# Editing a minibinder against an oyster chitin-binding domain protein

The target was a chitin-binding type-2 domain-containing protein from the oyster family, Ostreidae. The site on it combined strands, loops and a few helical residues, and the binder was a helical miniprotein of 79 residues. Every structure and binding outcome here was predicted by computer, not measured.

Target sequence: MAHGCKMCLVLVKTVLFIQLCNGESRYCKEAVDTVKNVESCPTSKTEWDTAAFNKDCSKIALQQNCSTVEKFVYHCVINGYRNKLLEVCAPSRLIFGNCVEFNEQGGVIQDQISAPCNETFPKCDNIYQSSTAYKYPDCYQLVSKEDIIHVSTTTTTKSTHSDGNNTS

Starting binder: MTRREQARELLRRLRGYGLPAGMSLEAYQRIAAALSPRFPGIDEDDVWDLAGLLRTDPDEELHIEAAELVLERAARRAR

In silico complex, binder last:
């Protein structure tokens, strides 16, 4: 079969040859460059559309090569470590039964495999477009809050600790 | 053929390609091109999405539902 690197008639210059062998990456530098930490994400279509207008991803979409212009759109999602919410312009994707994340290391929108949805919490549809993440506010609640309360030292985390049962 | 039967056929073909992790965009594009005569409108992002699902989740009903949605979306693109 052909090689993994397609050596076209790019007769031009050596530089292009080097780039052709970097073919695995769905990593999108242009998306990563748009990341902004936020305290909250929109939870309605109206709020989402307003935030999307203000971020103006369509302008950046003309300057990126990660996807078609139409797919390069506004997102507000949790990060891979669940310690912050991010606004980002990125290629949209289909998400399957998990909360959606932007993975800064991988440079892509993707399923957060560690956050499967269920009938209780977090709730999301079994299949959805990443650009409709505002429909699933449970997924935003997975973020670790910096403003966690100072409870009696020790262990008071989600669903209480192993110490006893429900301590909080 | 029902949409569900079409979805099963799509999944059967996708599994036949192997779909190893780390495939290039060009590889996804080649698979989408091979599938599009049978499944008009399917594109490399559809293949990318379904490949990720097939690699990470054993739930066969979810696979079928995902493939049904992908096929409906692809058909709308092809109209």
């Amino acid at each position: 079969m052909a090689h993994g690197c397609k050596m076209c008639l790019v007769l031009v210059k050596t530089v292009l040859f080097i780039q052709l062998c970097n073919g695995e990456s769905r990593y999108c530098k242009e998306a990563v460059d748009t990341v902004k930490n936020v305290e909250s994400c929109p939870t309605s279509k109206t709020e989402w559309d307003t935030a999307a207008f203000n971020k103006d991803c369509s302008k950046i979409a003309l300057q990126q090569n990660c996807s078609t212009v139409e797919k390069f759109v506004y997102h507000c999602v949790i990060n891979g470590y669940r310690n912050k919410l991010l606004e980002v312009c990125a290629p949209s994707r289909l998400i399957f039964g998990n909360c959606v994340e932007f993975n800064e290391q991988g440079g892509v929108i993707q399923d957060q495999i560690s956050a499967p949805c269920n009938e209780t919490f977090p709730k999301c549809d079994n299949i959805y477009q990443s650009s409709t993440a505002y429909k699933y506010p449970d997924c935003y609640q997975l973020v670790s809050k910096e403003d966690i309360i100072h409870v009696s030292t020790t262990t008071t985390t989600k669903s209480t600790h192993s110490d006893g049962n429900n301590t909080s | 053929m029902t949409r569900r039967e079409q979805a099963r056929e799509l999944l059967r073909r996708l599994r036949g390609y192997g779909l190893p992790a780390g495939m290039s965009l060009e590889a996804y594009q080649r698979i989408a091109a091979a599938l599009s005569p049978r499944f008009p409108g399917i594109d490399e992002d559809d293949v990318w999405d379904l490949a990720g699902l097939l690699r990470t989740d054993p739930d066969e009903e979810l696979h079928i539902e995902a493939a049904e949605l992908v096929l409906e979306r692809a058909a709308r693109r092809a109209r």

In the starting model, binder D43, in a loop, formed a salt bridge with target K71. On binder helix 3, D45 and D49 paired with the target's basic R26, K71 and R93, while binder W48 lay against the two arginines. Binder L53 and helix 4 covered a more hydrophobic patch around target L94, F96 and I127. This design was the first lead.

## 1. L62F

Once L62F was introduced, the design became a tighter predicted binder. In helix 4, the leucine had contacted only target N126. Phenylalanine kept that contact and added target F96 and I127, suggesting that the larger ring covered the hydrophobic patch better. The binder also repositioned, bringing its R73 and R77 near the like-charged target K71. This variant became the current lead.

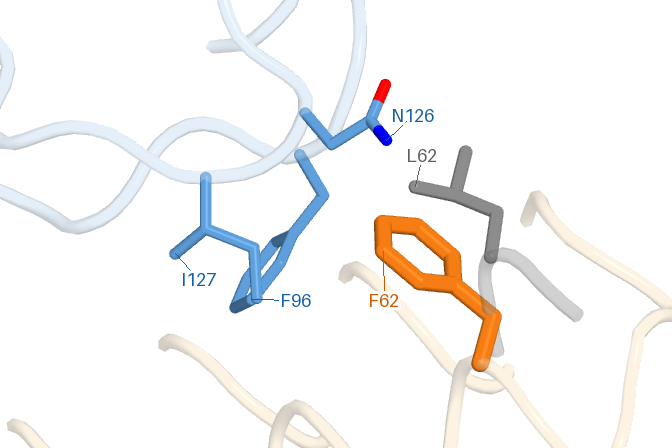
L62F, with the old side chain in gray, the new one in orange, and target F96, N126 and I127 in blue. In every panel, a dashed line is a polar contact in that particular model; the text counts only contacts that most of the models share.

## 2. D45E

Introduced into the current lead, D45E severely compromised predicted affinity. The helix 3 aspartate had formed salt bridges with target R26 and K71, whereas the variant could not be placed reliably. Glutamate carries the same charge but is one carbon longer, so the acid's reach probably mattered.

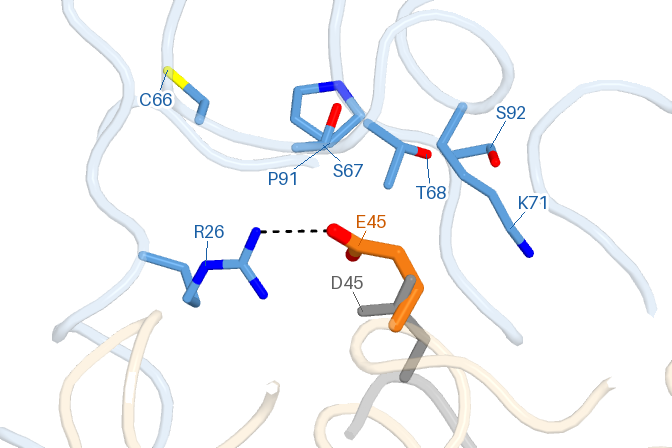
D45E among target residues including R26, K71 and P91.

## 3. W48Y

The modelled interaction of the W48Y variant lost much of the current lead's strength. Tryptophan in helix 3 had rested against target R26, R93 and V108, with a backbone hydrogen bond to R93. Tyrosine left the binding mode uncertain. Arginines stack well on broad aromatic faces, and a single ring may have been too small.

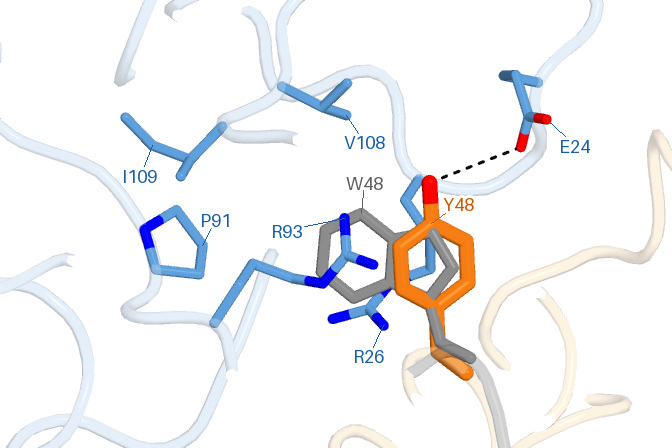
W48Y beside target residues including R26, R93 and V108.

## 4. L53M

With L53M in place, the binder was predicted to bind more weakly. The helix 3 leucine had leaned on target F96, and no dependable complex emerged with methionine. Both are hydrophobic, but branched, less flexible leucine may have fitted the ring better.

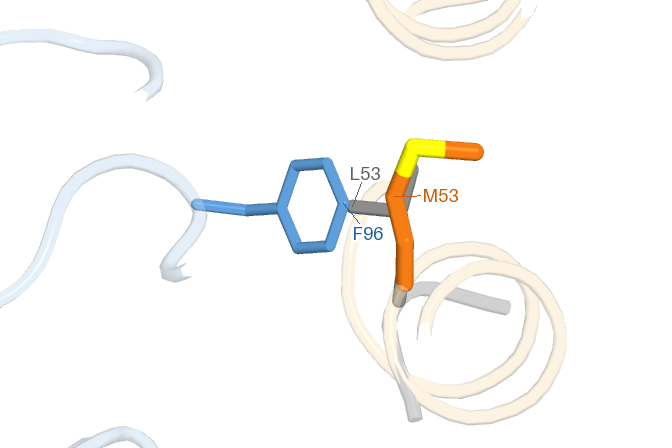
L53M next to target F96.

## 5. W48A

W48A gave a predicted affinity that was greatly reduced. Alanine removed the ring system that had met target R26, R93 and V108, and the binder's placement became unreliable. Together with the tyrosine result, this pointed to a need for tryptophan's large, flat surface.

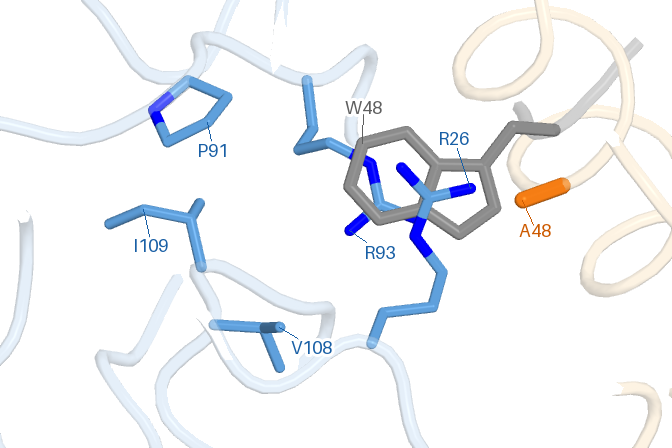
W48A with target residues including R26, R93 and V108.

## 6. L25F/A27Q

The L25F/A27Q variant's computed interaction lost strength against the current lead. In helix 2, L25 had grazed target R26, N65 and C66, and A27 had brushed target V15. Phenylalanine settled against R26, while glutamine found no lasting partner. The binder moved, losing its Y28 contact with target R26 and its W48 backbone hydrogen bond to target R93, although its R73 left the vicinity of target K71. The new ring may have disturbed useful contacts, but neither edit was tested alone.

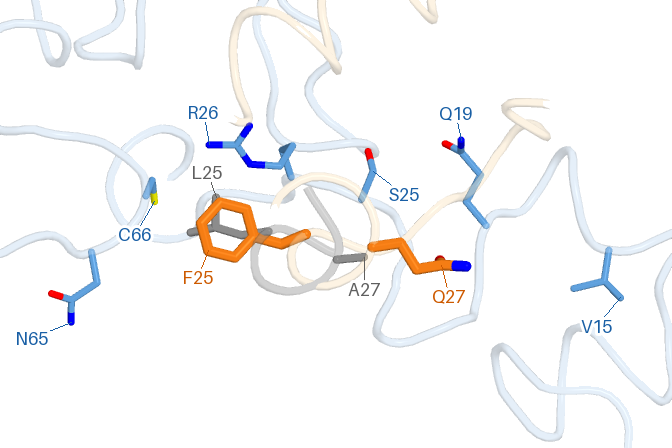
L25F/A27Q near target residues including V15, R26, N65 and C66.

## 7. M23I/A27Q/L53P

Once M23I/A27Q/L53P was introduced, predicted binding became far weaker. Binder M23, in a loop, had only skimmed target S25 and R26, and binder A27 was similarly peripheral, while binder L53 had contacted target F96. The new contacts could not be assigned with confidence. Proline tends to break helices, making its placement in helix 3 a plausible but unproven cause.

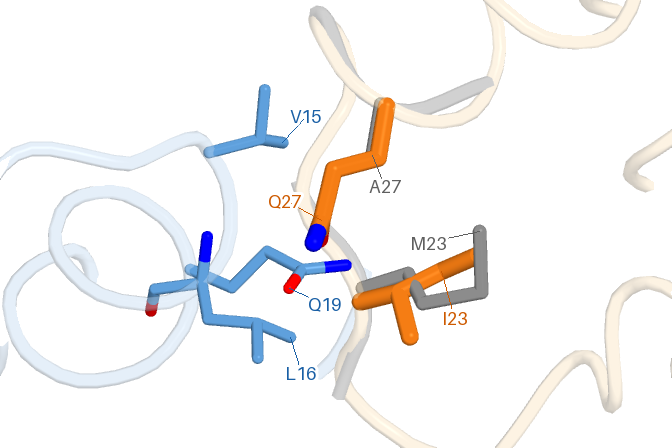
M23I/A27Q, with the variant laid onto the earlier design's pose, near target V15, L16 and Q19.

## 8. R73F

Placed in the current lead, R73F sharply lowered predicted affinity. The helix 4 arginine had lain against target L94, close to the positive target K71. Phenylalanine removed the like charge, yet no trustworthy arrangement resulted. A rigid ring may have been a poor substitute for a long, flexible chain with a polar tip.

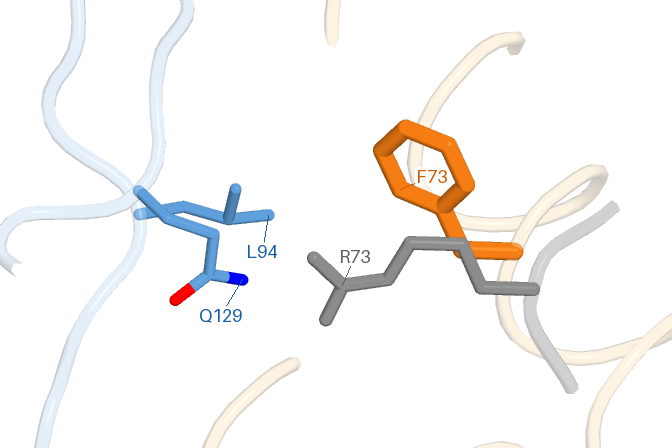
R73F beside target L94 and Q129.

## 9. P40A/G52R/D57N

The modelled interaction of the P40A/G52R/D57N variant gained greatly over the current lead. In helix 3, G52 had made no stable contact. Arginine there formed a salt bridge with target D111, hydrogen-bonded to its backbone and to target Q110, and lay along target Q110 and I113. Binder loop positions 40 and 57 had no steady partners before or after.

As the binder resettled, its R73 left target K71 and hydrogen-bonded to target Q129, and its W48 lost the backbone bond to target R93. The new arginine was the likeliest source of the gain, though the loop edits may have contributed. All three were carried forward.

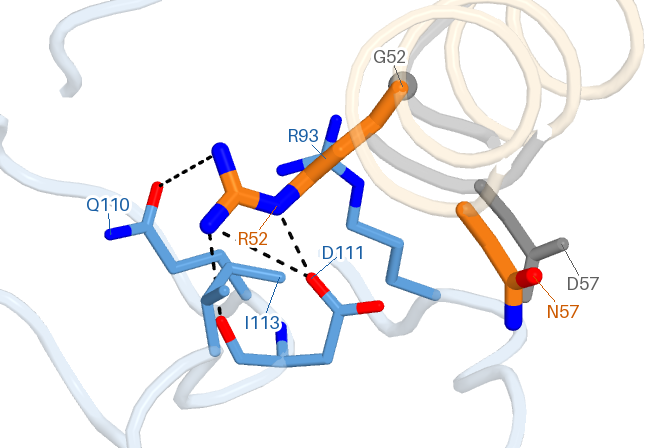
G52R/D57N with target R93, Q110, D111 and I113.

## 10. E65K

With E65K, the design became a much weaker predicted binder. Both glutamate and lysine at this helix 4 position only grazed target I127, but binder R73 lost its hydrogen bond to target Q129. The contacts hardly explained so large a drop. Added positive charge may have been unwelcome near a site rich in basic residues.

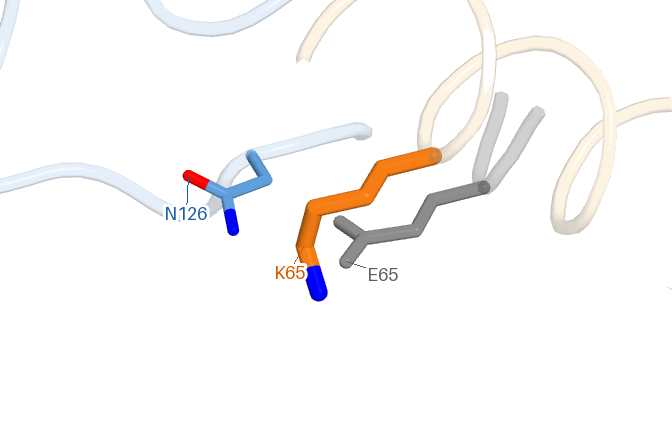
E65K near target N126.

## 11. E44K

Introduced into the binder, E44K left predicted affinity badly compromised. The helix 3 glutamate had made glancing contact with target R26, and lysine made no persistent contact. Because charges act at a distance, the reversal may have turned attraction into repulsion.

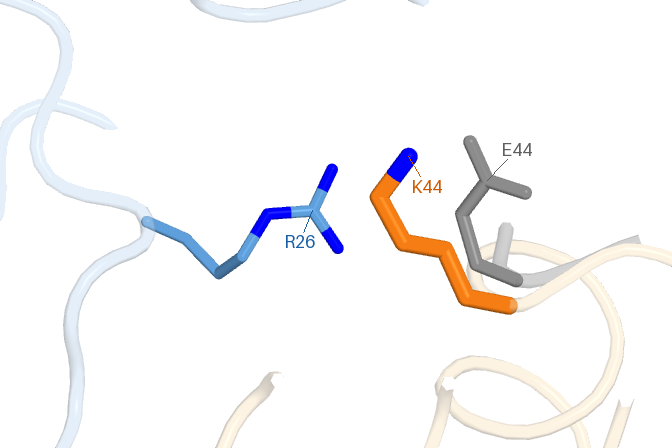
E44K near target R26.

## 12. M23S/W48N/D49E

The computed interaction of the M23S/W48N/D49E variant fell far below that of the current lead. There, binder M23 had a backbone hydrogen bond to target S25, and binder W48 met target R26, R93 and V108. Binder D49 formed a salt bridge with target R93, hydrogen-bonded to the backbone of target L94, and touched L94 and F96. The variant had no reliable binding geometry. Losing tryptophan could have sufficed, so the effects of the other edits remained unknown.

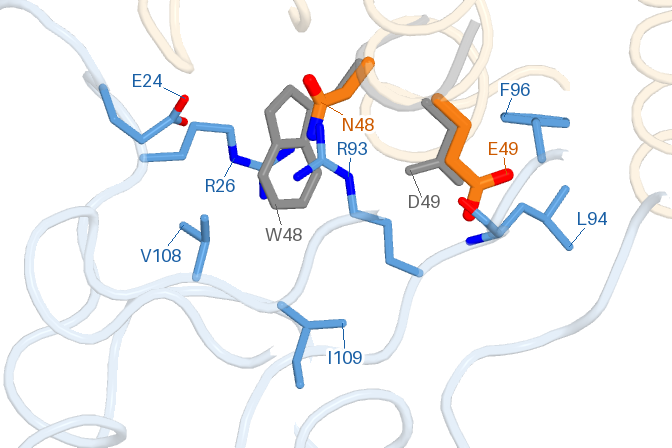
W48N/D49E, with the variant laid onto the earlier design's pose, among target residues including R26, R93, L94 and F96.

## 13. R52I

Once R52I was made, predicted binding became far weaker. Isoleucine could not supply arginine's salt bridge to target D111 or its side-chain hydrogen bonds, and the complex became uncertain. This single edit supported the idea that the arginine had driven the gain in variant 9.

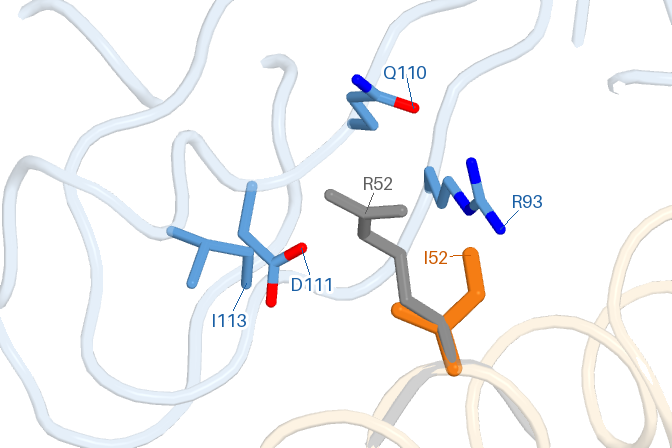
R52I, with the variant laid onto the earlier design's pose, beside target R93, Q110, D111 and I113.

## 14. D43Q

D43Q gave a predicted affinity that was heavily reduced. The loop aspartate's salt bridge with target K71 gave way to faint glutamine contacts with target T68 and K71. The binder shifted, its D45 lost the bridge to target R26, and its R52 lost packing against target Q110 and the backbone bond to target D111. The acid thus seemed to help align the wider interface.

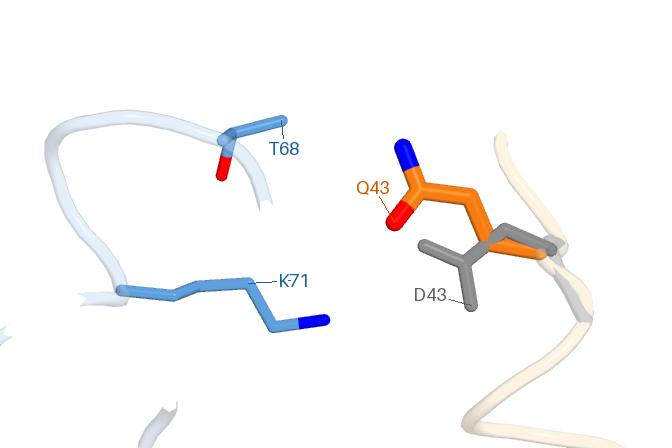
D43Q, with the old binder laid onto the new pose, near target T68 and K71.

## 15. W48Y/L53T

The W48Y/L53T variant's modelled interaction lost a great deal of strength. The edits shrank two helix 3 side chains, one facing target R26, R93 and V108, the other target F96, and left no credible placement. W48Y had already been very costly in an earlier lead, so threonine's share could not be judged.

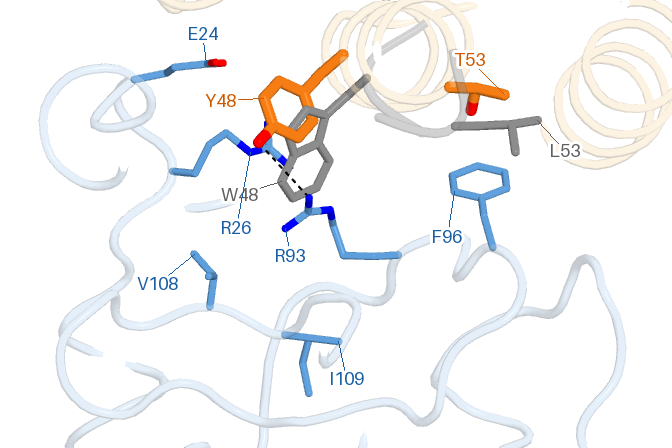
W48Y/L53T with target residues including R26, R93, F96 and V108.

## 16. E65Q/L69F

With E65Q/L69F in helix 4, the design became a tighter predicted binder. Binder L69 had contacted target I127, and phenylalanine reached target L94 as well. Glutamine, like the glutamate before it, only brushed I127. Wider hydrophobic coverage was a plausible explanation, although the edits were not separated. The result also hinted that E65K had suffered more from gaining lysine than from losing the acid. Both edits joined the current lead.

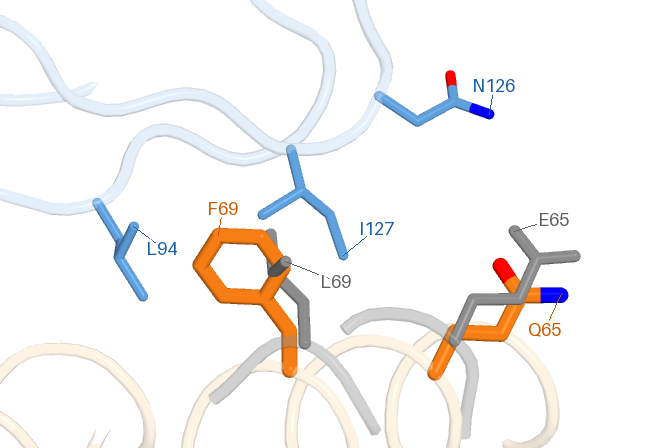
E65Q/L69F beside target L94, N126 and I127.

## 17. A75E

Introduced into the current lead, A75E gave a predicted affinity that was roughly conserved. Neither alanine nor glutamate at this helix 4 position engaged the target consistently, which fitted the neutral result. The edit was not kept.

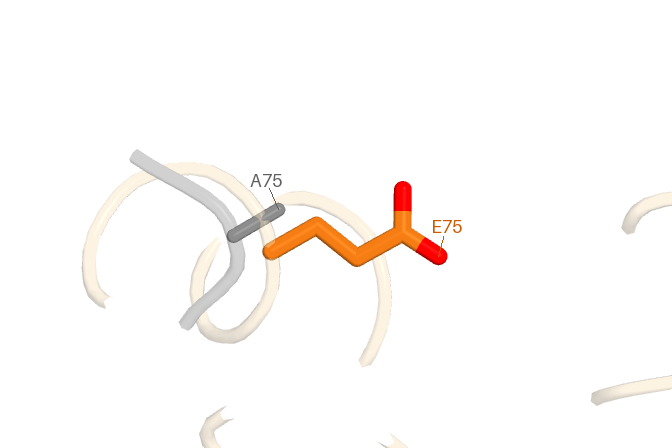
A75E, with no target residue close enough to be drawn.

## 18. E72A

The computed interaction of the E72A variant gained strength over the current lead. Neither residue at this helix 4 position held a contact with the target, so contacts did not explain the gain. Alanine favors helices and might have steadied the segment bearing binder F69 and R73. The edit was kept.

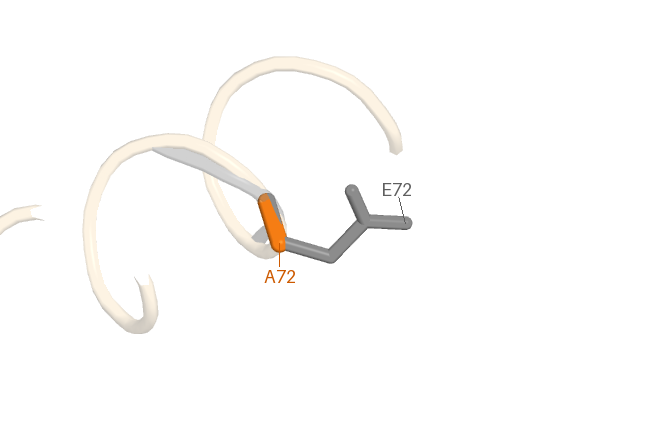
E72A, with the old binder laid onto the new pose and no target residue near enough to be drawn.

## The best design

Variant 18 was the best overall, with far stronger predicted binding than the start and a confidently modelled interface. It carried P40A/G52R/D57N/L62F/E65Q/L69F/E72A.

Final binder: MTRREQARELLRRLRGYGLPAGMSLEAYQRIAAALSPRFAGIDEDDVWDLARLLRTNPDEEFHIQAAEFVLARAARRAR

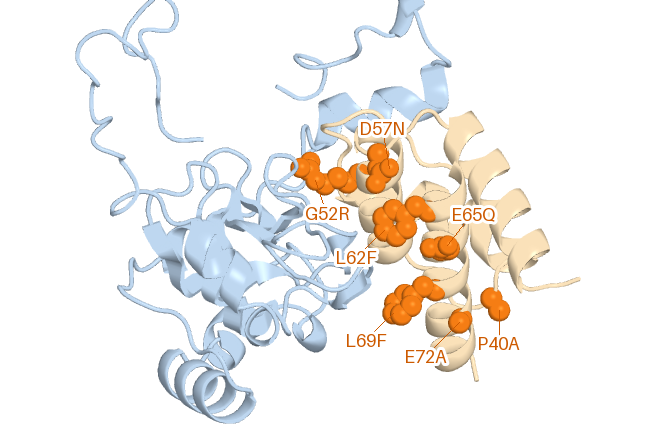
The final complex, with the target in pale blue, the binder in pale orange and side chains that differ from the start as orange spheres.

## What this target wants from a binder

The predictions favor short acids facing the target's basic residues: binder D43 against target K71, and binder D45 against target R26 and K71. Binder D49 pairs similarly with target R93, though it was never edited alone. Alongside these, they favor tryptophan at binder position 48, spanning target R26, R93 and V108, and arginine at position 52, reaching target Q110, D111 and I113.

Over target L94, F96 and I127, the favored binder residues are leucine at 53, phenylalanine at 62 and probably phenylalanine at 69. Arginine at 73 borders this patch and hydrogen-bonds to target Q129.

The predictions argue against shrinking binder W48, lengthening D45, neutralizing D43, replacing R52 or R73 with hydrophobic residues, and putting lysine at 44 or 65. Even conservative swaps at the helix 3 contacts were costly, so the better prospect is to preserve those and extend side chains toward nearby target surface that is still uncovered.